A nanobody against a strand-and-loop surface of an acyl-CoA thioesterase

The surface covered by the nanobody in this study belonged to an acyl-CoA thioesterase from the Terrabacteria group of bacteria. It consisted of several strands, a short loop joining two of them, and the start of the chain, with hydrophobic and charged side chains lying close together. All structures and outcomes were computed rather than measured, so even plausible effects on binding remain predictions.

The target sequence was: MTTEGLLVAEKEIEVNGYDIDAMGVVSNIVYIRWFEDLRTAFINQHMNYSTMINQGISPILMKTEAEYKVPVTIHDKPVGRIYLVKASKMKWVFQFEIVSAHGVHCIGTQTGGFYRLSDKKITSVPQVFQDILATK

The starting nanobody was: QVQLVEYGGGSVQAGGYLRLSCVASGSTSIFLLMGWYRQAPGKERELVASILTSGDTYYADSVKGRFTISRDNAKNTVYLQMNSLKPEDTAVYYCAAYRPSPTYRQYWGQGTQVTVSS

A model of the two together, with the target as the first chain:
Amino acid sequence: MTTEGLLVAEKEIEVNGYDIDAMGVVSNIVYIRWFEDLRTAFINQHMNYSTMINQGISPILMKTEAEYKVPVTIHDKPVGRIYLVKASKMKWVFQFEIVSAHGVHCIGTQTGGFYRLSDKKITSVPQVFQDILATK
Amino acid sequence: QVQLVEYGGGSVQAGGYLRLSCVASGSTSIFLLMGWYRQAPGKERELVASILTSGDTYYADSVKGRFTISRDNAKNTVYLQMNSLKPEDTAVYYCAAYRPSPTYRQYWGQGTQVTVSS
Repeated sequence: MTTEGLLVAEKEIEVNGYDIDAMGVVSNIVYIRWFEDLRTAFINQHMNYSTMINQGISPILMKTEAEYKVPVTIHDKPVGRIYLVKASKMKWVFQFEIVSAHGVHCIGTQTGGFYRLSDKKITSVPQVFQDILATK
Repeated sequence: QVQLVEYGGGSVQAGGYLRLSCVASGSTSIFLLMGWYRQAPGKERELVASILTSGDTYYADSVKGRFTISRDNAKNTVYLQMNSLKPEDTAVYYCAAYRPSPTYRQYWGQGTQVTVSS
């Protein structure tokens, strides 16, 4: 059994006509956009981009994995969730799910870190994010 | 440990009604998606109805207008009101719940028998 991550953000997802591909379902790339929207919602609760720029750091995404299950259609009202699985000095890991009443549509994982803007080298994940799991 | 226990099954005559409930225990988290499946003898298990925490619902075509799914998030319980029952509704009804994890996980109850006689 795997350890559950900490739920850190949730969003109702609007499915738009331009998200729909030729087969009448949401294009696979759109789910990656939804993952980014969820990640952005979480990060902004703790440290917005202005603060990161002032501190000279930026998140860097290194890996995305997605498993596509039941396709989303224009009639679905999905909810997206993001879970913080890991926030250590060297890396962060998020897990995602896109779910509607029709079923589980997609689950995913993203792994990354932070880099220093001045020299583009890997630097520590900000303590504010590490502390979220430490109090779990 | 998560456990799902179904209640409310039984025998009724065609045109009757039953109300099923499923109580989830062993979890402090609200399940995002809960639902009911059924399996008749010799058939595959099929989705009957499901409900998200938002209240959005799905119904199989065979039960639309006759069955109503609802949930009580505080009690971690899902309900299925089954009206205008037909002999074709005879099956074992299973509660299901989806719980997020690093890997996808769906939990199942033991099932409750529903029998609808002519």

Residues are numbered sequentially along each chain, not by an antibody scheme. At the outset, the binder's CDR1 lay against target Val99, its CDR2 met the loop carrying Ala101 and His102, and its CDR3 reached across the strands near Glu97. Each mutant was made from, and compared with, the best design so far, called the working design.

The Leu52→Asn mutant, altered in CDR2, was predicted to bind worse. Leucine had rested on target Val99, Ser100 and Ala101, at the entrance to the loop. Asparagine is similar in size but polar, and probably covered this patch less well. The mutant could not be placed reliably on the target, so its own contacts were unknown.

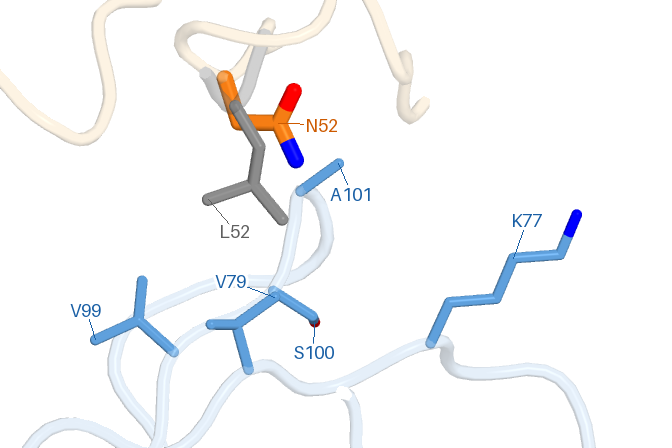
Leu52→Asn near target Val99, Ser100 and Ala101, with the old side chain gray, the new one orange and target residues blue. Only one of the repeated predictions is pictured each time, with dashes for its possible hydrogen bonds; the description keeps to bonds found in a majority of the models.

Ser50→Asp/Ser101→Gly brought a large predicted loss. In CDR2, Ser50 had hydrogen-bonded to the backbone of target Ala101, whereas Ser101 in CDR3 only grazed target Glu4 and Gln95. Aspartate may have put a charge where a neutral hydroxyl fitted, and glycine may have loosened CDR3. The model was too uncertain to show either effect.

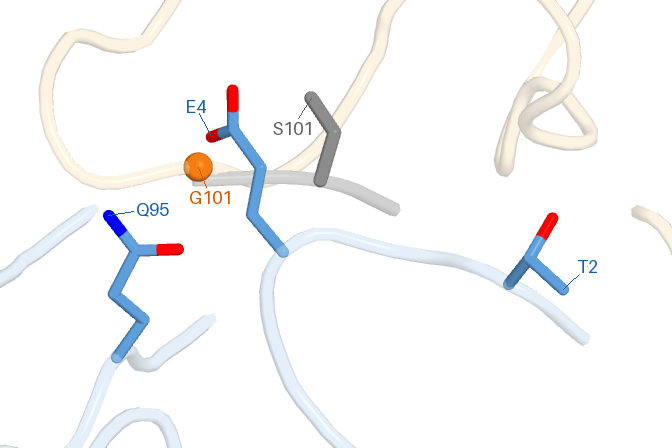
Ser101→Gly beside target Thr2, Glu4 and Gln95.

With Leu52→Lys/Pro102→Asp, predicted affinity decreased sharply, and no dependable pose emerged. Besides replacing the leucine on the target loop, the pair removed a CDR3 proline that lay against target Thr3 and made a backbone hydrogen bond to Gln95. Both nonpolar residues became charged, which is costly on burial, but their effects could not be separated.

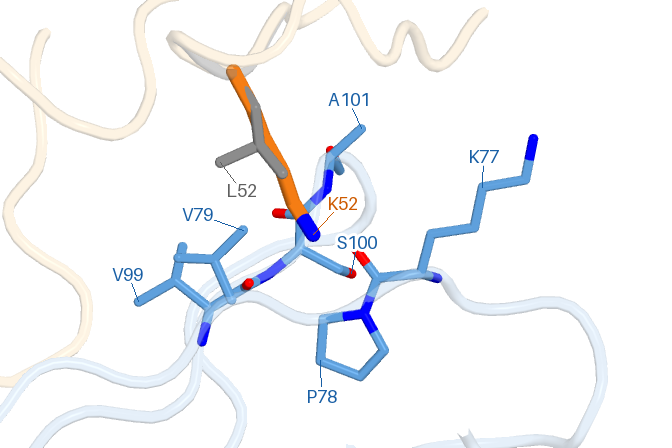
Leu52→Lys, overlaid on the earlier pose, near target Lys77, Val99 and Ala101.

Leu52→Asn/Pro100→Trp was predicted to bind far more weakly. Pro100, in CDR3, had sat against target Tyr83 and Glu97. The loss exceeded that of Asn52 alone, suggesting that the bulky tryptophan did further harm, although there was no reliable structure to show how.

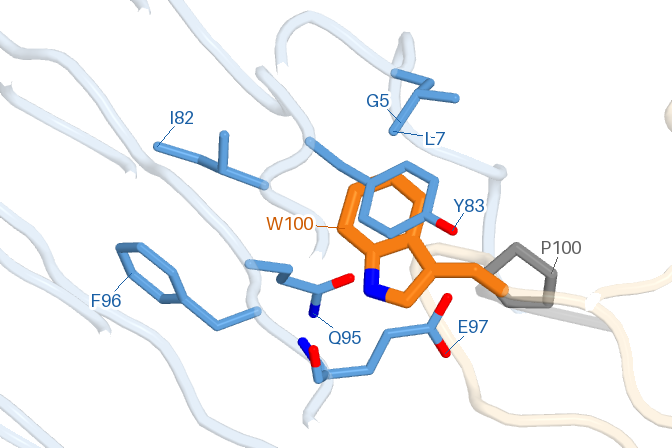
Pro100→Trp, overlaid on the earlier pose, near target Tyr83, Gln95 and Glu97.

A large predicted loss followed Leu52→Trp, which left the binding mode unresolved. Tryptophan preserved hydrophobic character beside target Val99, Ser100 and Ala101, so that property was apparently insufficient. Its broad, rigid rings probably could not fit where leucine had.

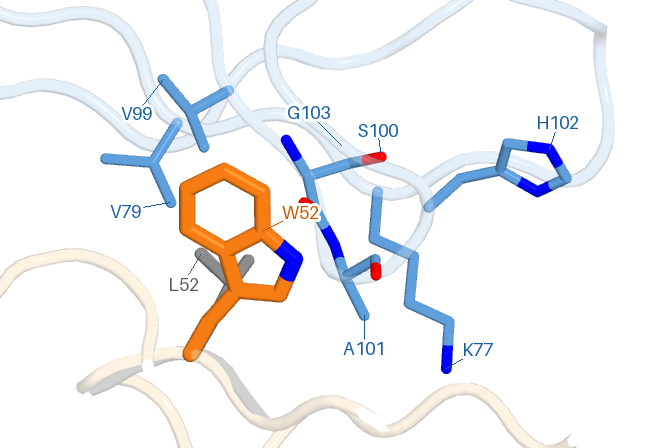
Leu52→Trp, overlaid on the earlier pose, near target Val99, Ser100 and Ala101.

Leu33→Glu, in CDR1, was predicted to bind much worse. This leucine had covered target Val99, Ala101 and Gly103, none of which offers a charged partner. No trustworthy complex was obtained, but a carboxylate there would likely give up water for little in return.

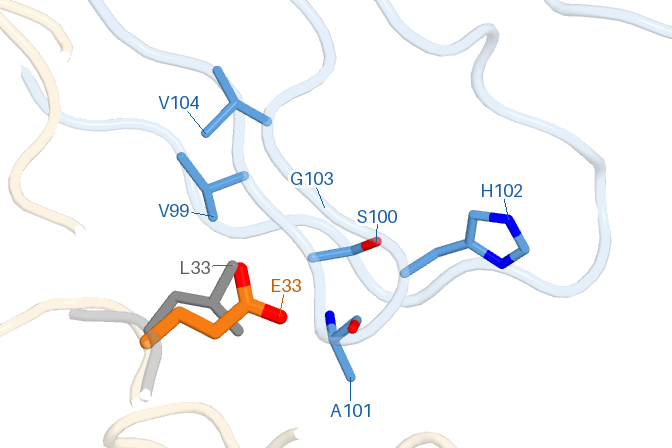
Leu33→Glu, overlaid on the earlier pose, near target Val99, Ala101 and Gly103.

Ser54→Asp left predicted affinity essentially unchanged. The CDR2 serine had only brushed target Glu12, and the aspartate made no lasting contact. The position seemed peripheral enough to tolerate a charge. This mutation, like those before it, was not kept.

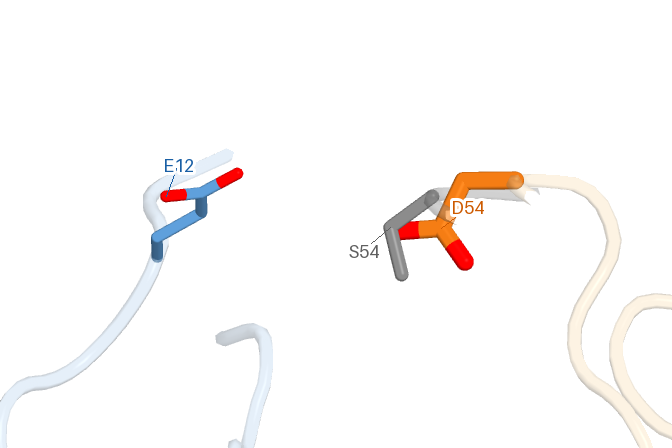
Ser54→Asp and target Glu12.

Leu52→Tyr was far inferior by the score and had no well-defined pose. As with tryptophan, an aromatic side chain replaced leucine against target Val99, Ser100 and Ala101, and the result again pointed to a site with narrow limits on shape.

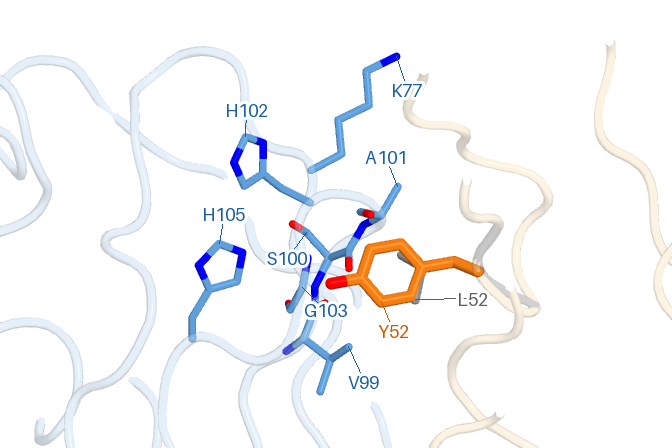
Leu52→Tyr, overlaid on the earlier pose, near target Val99, Ser100 and Ala101.

For Leu32→Asn/Tyr98→Phe, predicted affinity decreased greatly. Leu32, in CDR1, had leaned on target Arg81 and Val99, while Tyr98, in CDR3, hydrogen-bonded to Glu97 and lay against Val104. Asparagine offers less nonpolar surface, and phenylalanine lacks the bonding hydroxyl. Either could have mattered, and the uncertain model did not distinguish them.

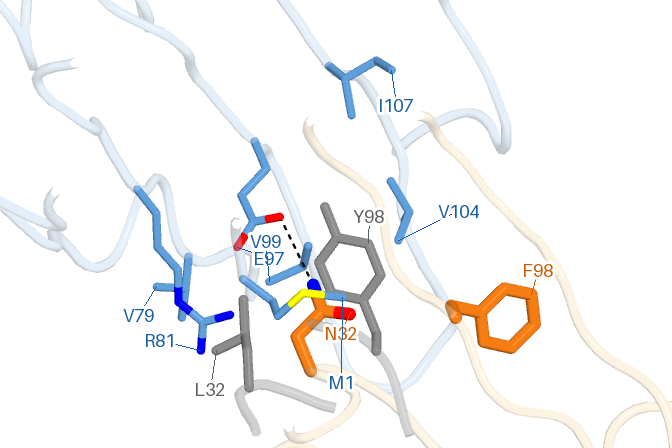
Leu32→Asn/Tyr98→Phe near target Arg81, Glu97, Val99 and Val104.

Leu32→Arg produced a predicted gain. Arginine kept leucine's packing on target Arg81 and Val99, and added a salt bridge to Glu97 and a hydrogen bond to the Val79 backbone. These apparently outweighed the nearby like charge of Arg81. In CDR3, Ser101 gained a hydrogen bond to the backbone of target Gly5, Tyr104 gained packing and a hydrogen bond with Gln95, and Pro102 lost contact with Thr3. This mutant became the working design.

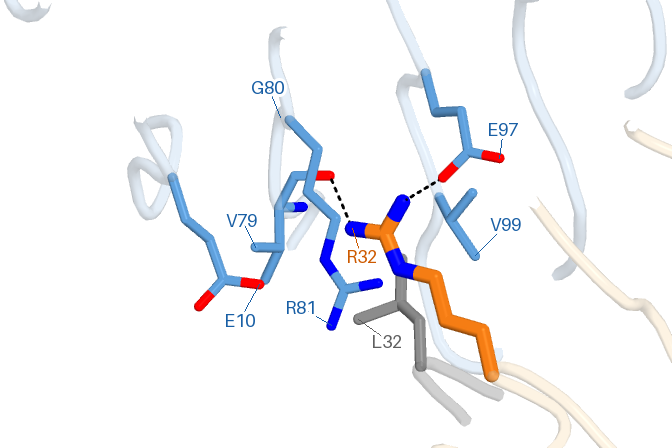
Leu32→Arg among target Val79, Arg81, Glu97 and Val99.

On that background, Ser50→Val was predicted to bind much more weakly, with no convincing pose. Valine is branched and cannot replace serine's hydrogen bond to the backbone of target Ala101. Taken with the earlier aspartate pair, this suggested a need for a small, neutral, polar side chain.

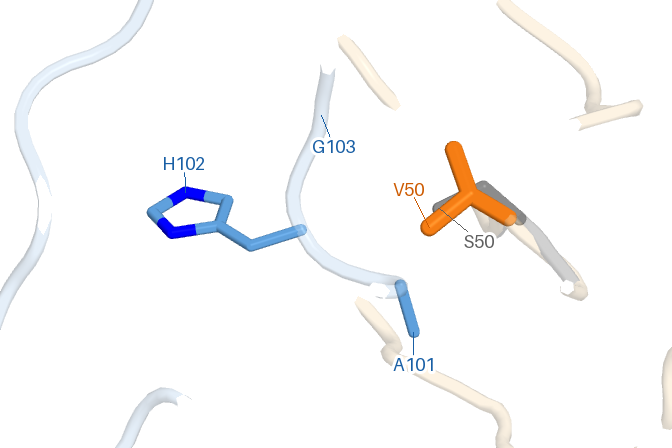
Ser50→Val, overlaid on the earlier pose, near target Ala101, His102 and Gly103.

Pro100→Ile made no appreciable difference to predicted binding. Proline by then only skimmed target Arg81, Tyr83 and Glu97. Isoleucine packed against Glu97, Val104 and Ile107, and the binder's Tyr104 gained contact with target Lys69 and Val104. However, Tyr98 lost its hydrogen bond and packing with Glu97, and Ser101 lost its bond to Gly5. The changes seemed to cancel, and proline was retained.

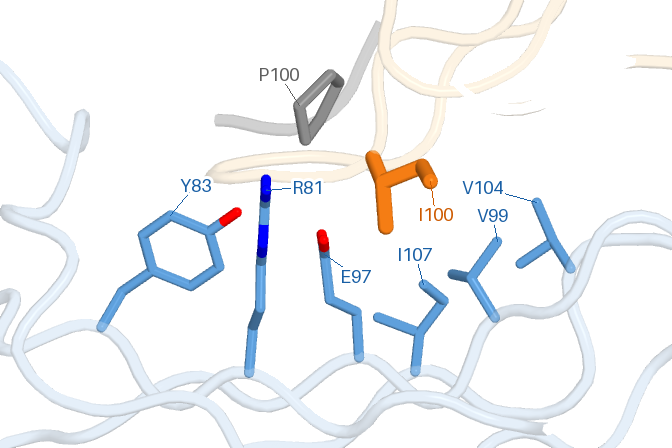
Pro100→Ile near target Glu97, Val104 and Ile107.

Asp56→Tyr, in CDR2, caused a large predicted loss, and the complex could not be modelled with confidence. The aspartate had lain against target Lys77 in the starting design, but in the working design it merely grazed Ala101. So slight a contact did not explain the result.

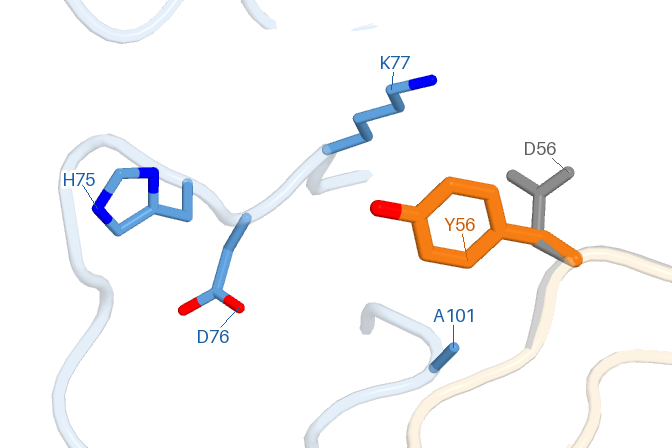
Asp56→Tyr, overlaid on the earlier pose, near target Asp76, Lys77 and Ala101.

Predicted affinity decreased steeply with Leu33→Ala, whose placement was also uncertain. Alanine introduced no charge, but was probably too short to span target Val99, Ala101 and Gly103. Together with the glutamate mutant, it implied that this site needed nonpolar bulk.

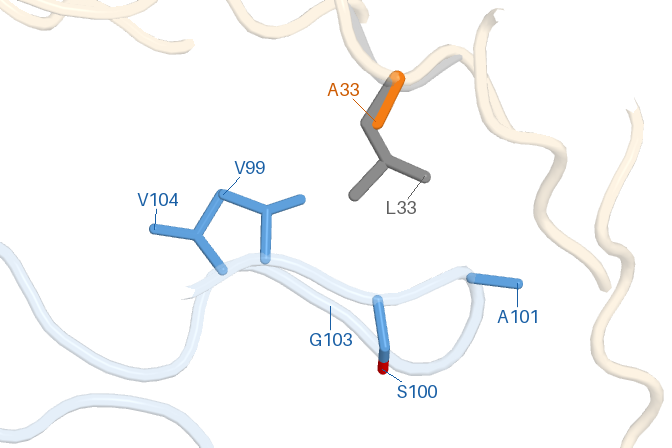
Leu33→Ala, overlaid on the earlier pose, near target Val99, Ala101 and Gly103.

The CDR3 pair Pro100→Ser/Tyr104→Phe was predicted to bind more tightly. Serine replaced proline's glancing contacts with a hydrogen bond to target Glu97. Phenylalanine gave up tyrosine's hydrogen bond to Gln95, but still lay against Tyr83, Gln95 and Glu97 and also reached Ile107. Elsewhere, the binder's Tyr98 gained contact with Ile107, and Arg32 packed on Glu97 while losing its bond to Val79. A polar partner for the glutamate and more cover for the isoleucine could both have helped. Neither mutation was tested alone, and both entered the working design.

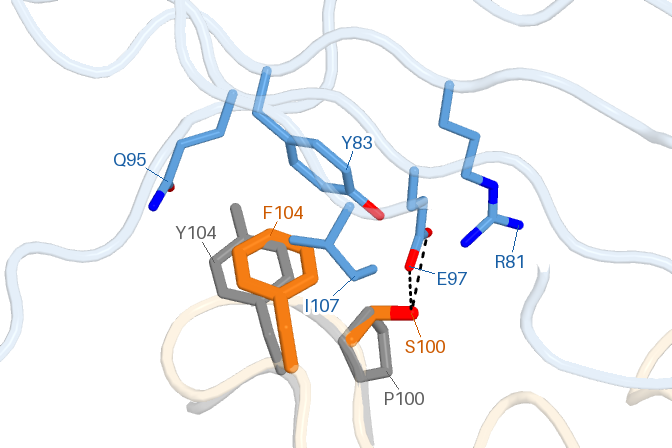
Pro100→Ser/Tyr104→Phe among target Tyr83, Gln95, Glu97 and Ile107.

Tyr98→Ala was predicted to bind far worse and yielded no reliable pose. Tyrosine had hydrogen-bonded to target Glu97 while its ring covered Val104 and Ile107. Alanine could do neither, so the loss may have reflected the hydroxyl, the ring or both.

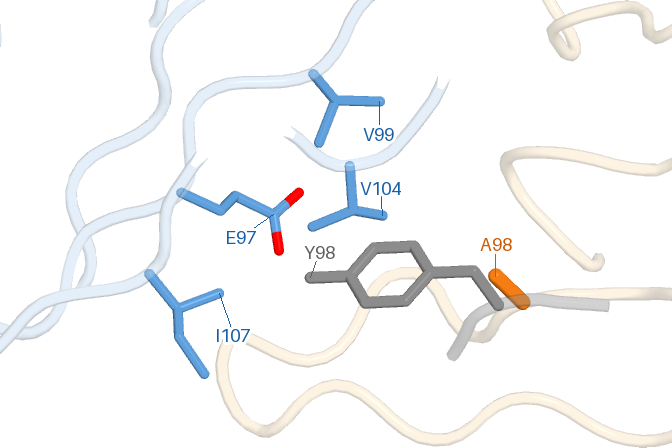
Tyr98→Ala near target Glu97, Val104 and Ile107.

With Arg32→Phe, predicted affinity increased. Arginine had by then formed salt bridges to target Glu10 and Glu97, but remained close to the positive Arg81. Phenylalanine surrendered the bridges, kept the packing on Arg81, Glu97 and Val99, and added Val79, while the binder's Leu33 gained contact with Val99. Since arginine and phenylalanine each improved on their predecessor, the site seemed to reward reach and broad packing, which the ring supplied without charge repulsion. Phe32 was carried forward.

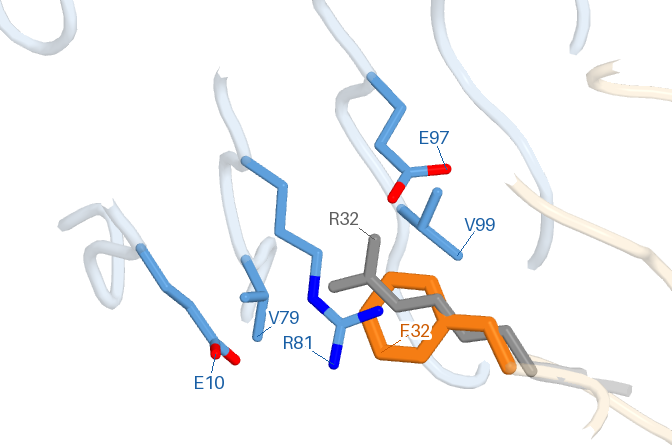
Arg32→Phe among target Glu10, Val79, Arg81, Glu97 and Val99.

Leu52→Tyr, made in this new working design, again gave a large predicted loss and an unresolved pose. Leucine still rested on target Ser100 and Ala101, and the changes elsewhere had apparently made the site no more suitable for a ring.

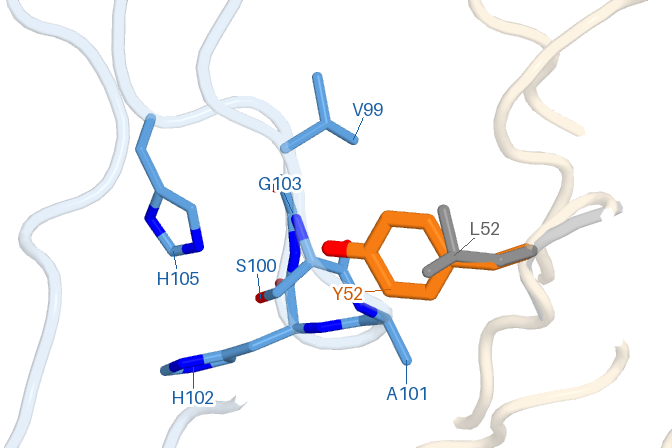
Leu52→Tyr, overlaid on the earlier pose, near target Ser100, Ala101 and His102.

The best design overall was Leu32→Phe/Pro100→Ser/Tyr104→Phe. It had a confidently modelled interface and was predicted to bind far better than the starting nanobody.

Its sequence was: QVQLVEYGGGSVQAGGYLRLSCVASGSTSIFFLMGWYRQAPGKERELVASILTSGDTYYADSVKGRFTISRDNAKNTVYLQMNSLKPEDTAVYYCAAYRSSPTFRQYWGQGTQVTVSS

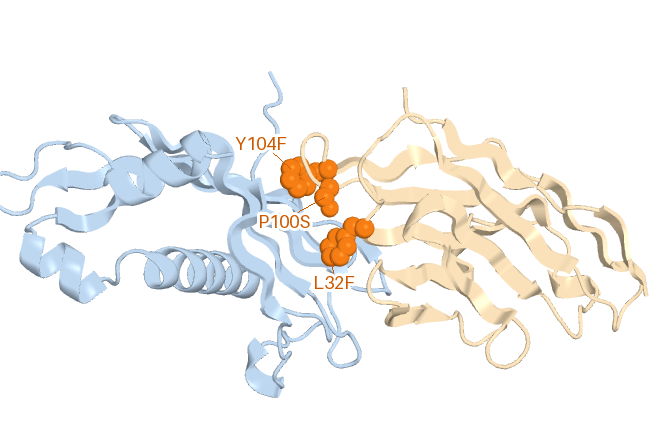
The final complex, with the target pale blue, the binder pale orange and the side chains that differ from the start as orange spheres.

On the target's strands, the predictions favored aromatic cover combined with neutral hydrogen bonding. Binder position 32 did best with phenylalanine across Val79, Arg81, Glu97 and Val99. Tyr98 and Ser100 each offered a hydroxyl to target Glu97, and Phe104 covered Tyr83, Gln95 and Ile107, although Ser100 and Phe104 were supported only as a pair. The binder's Ser101 and Pro102 met the start of the target chain.

Around the target's Ala101 loop, the predictions favored the original close fit: leucine at binder positions 33 and 52, and serine at 50 for its bond to the target backbone. Tyr58, never varied, rested on Ala101 and His102. The changes to avoid were charge or truncation at 33, polar or aromatic replacements at 52, loss of the hydroxyl at 50, tyrosine at 56, and removal of the tyrosine side chain at 98.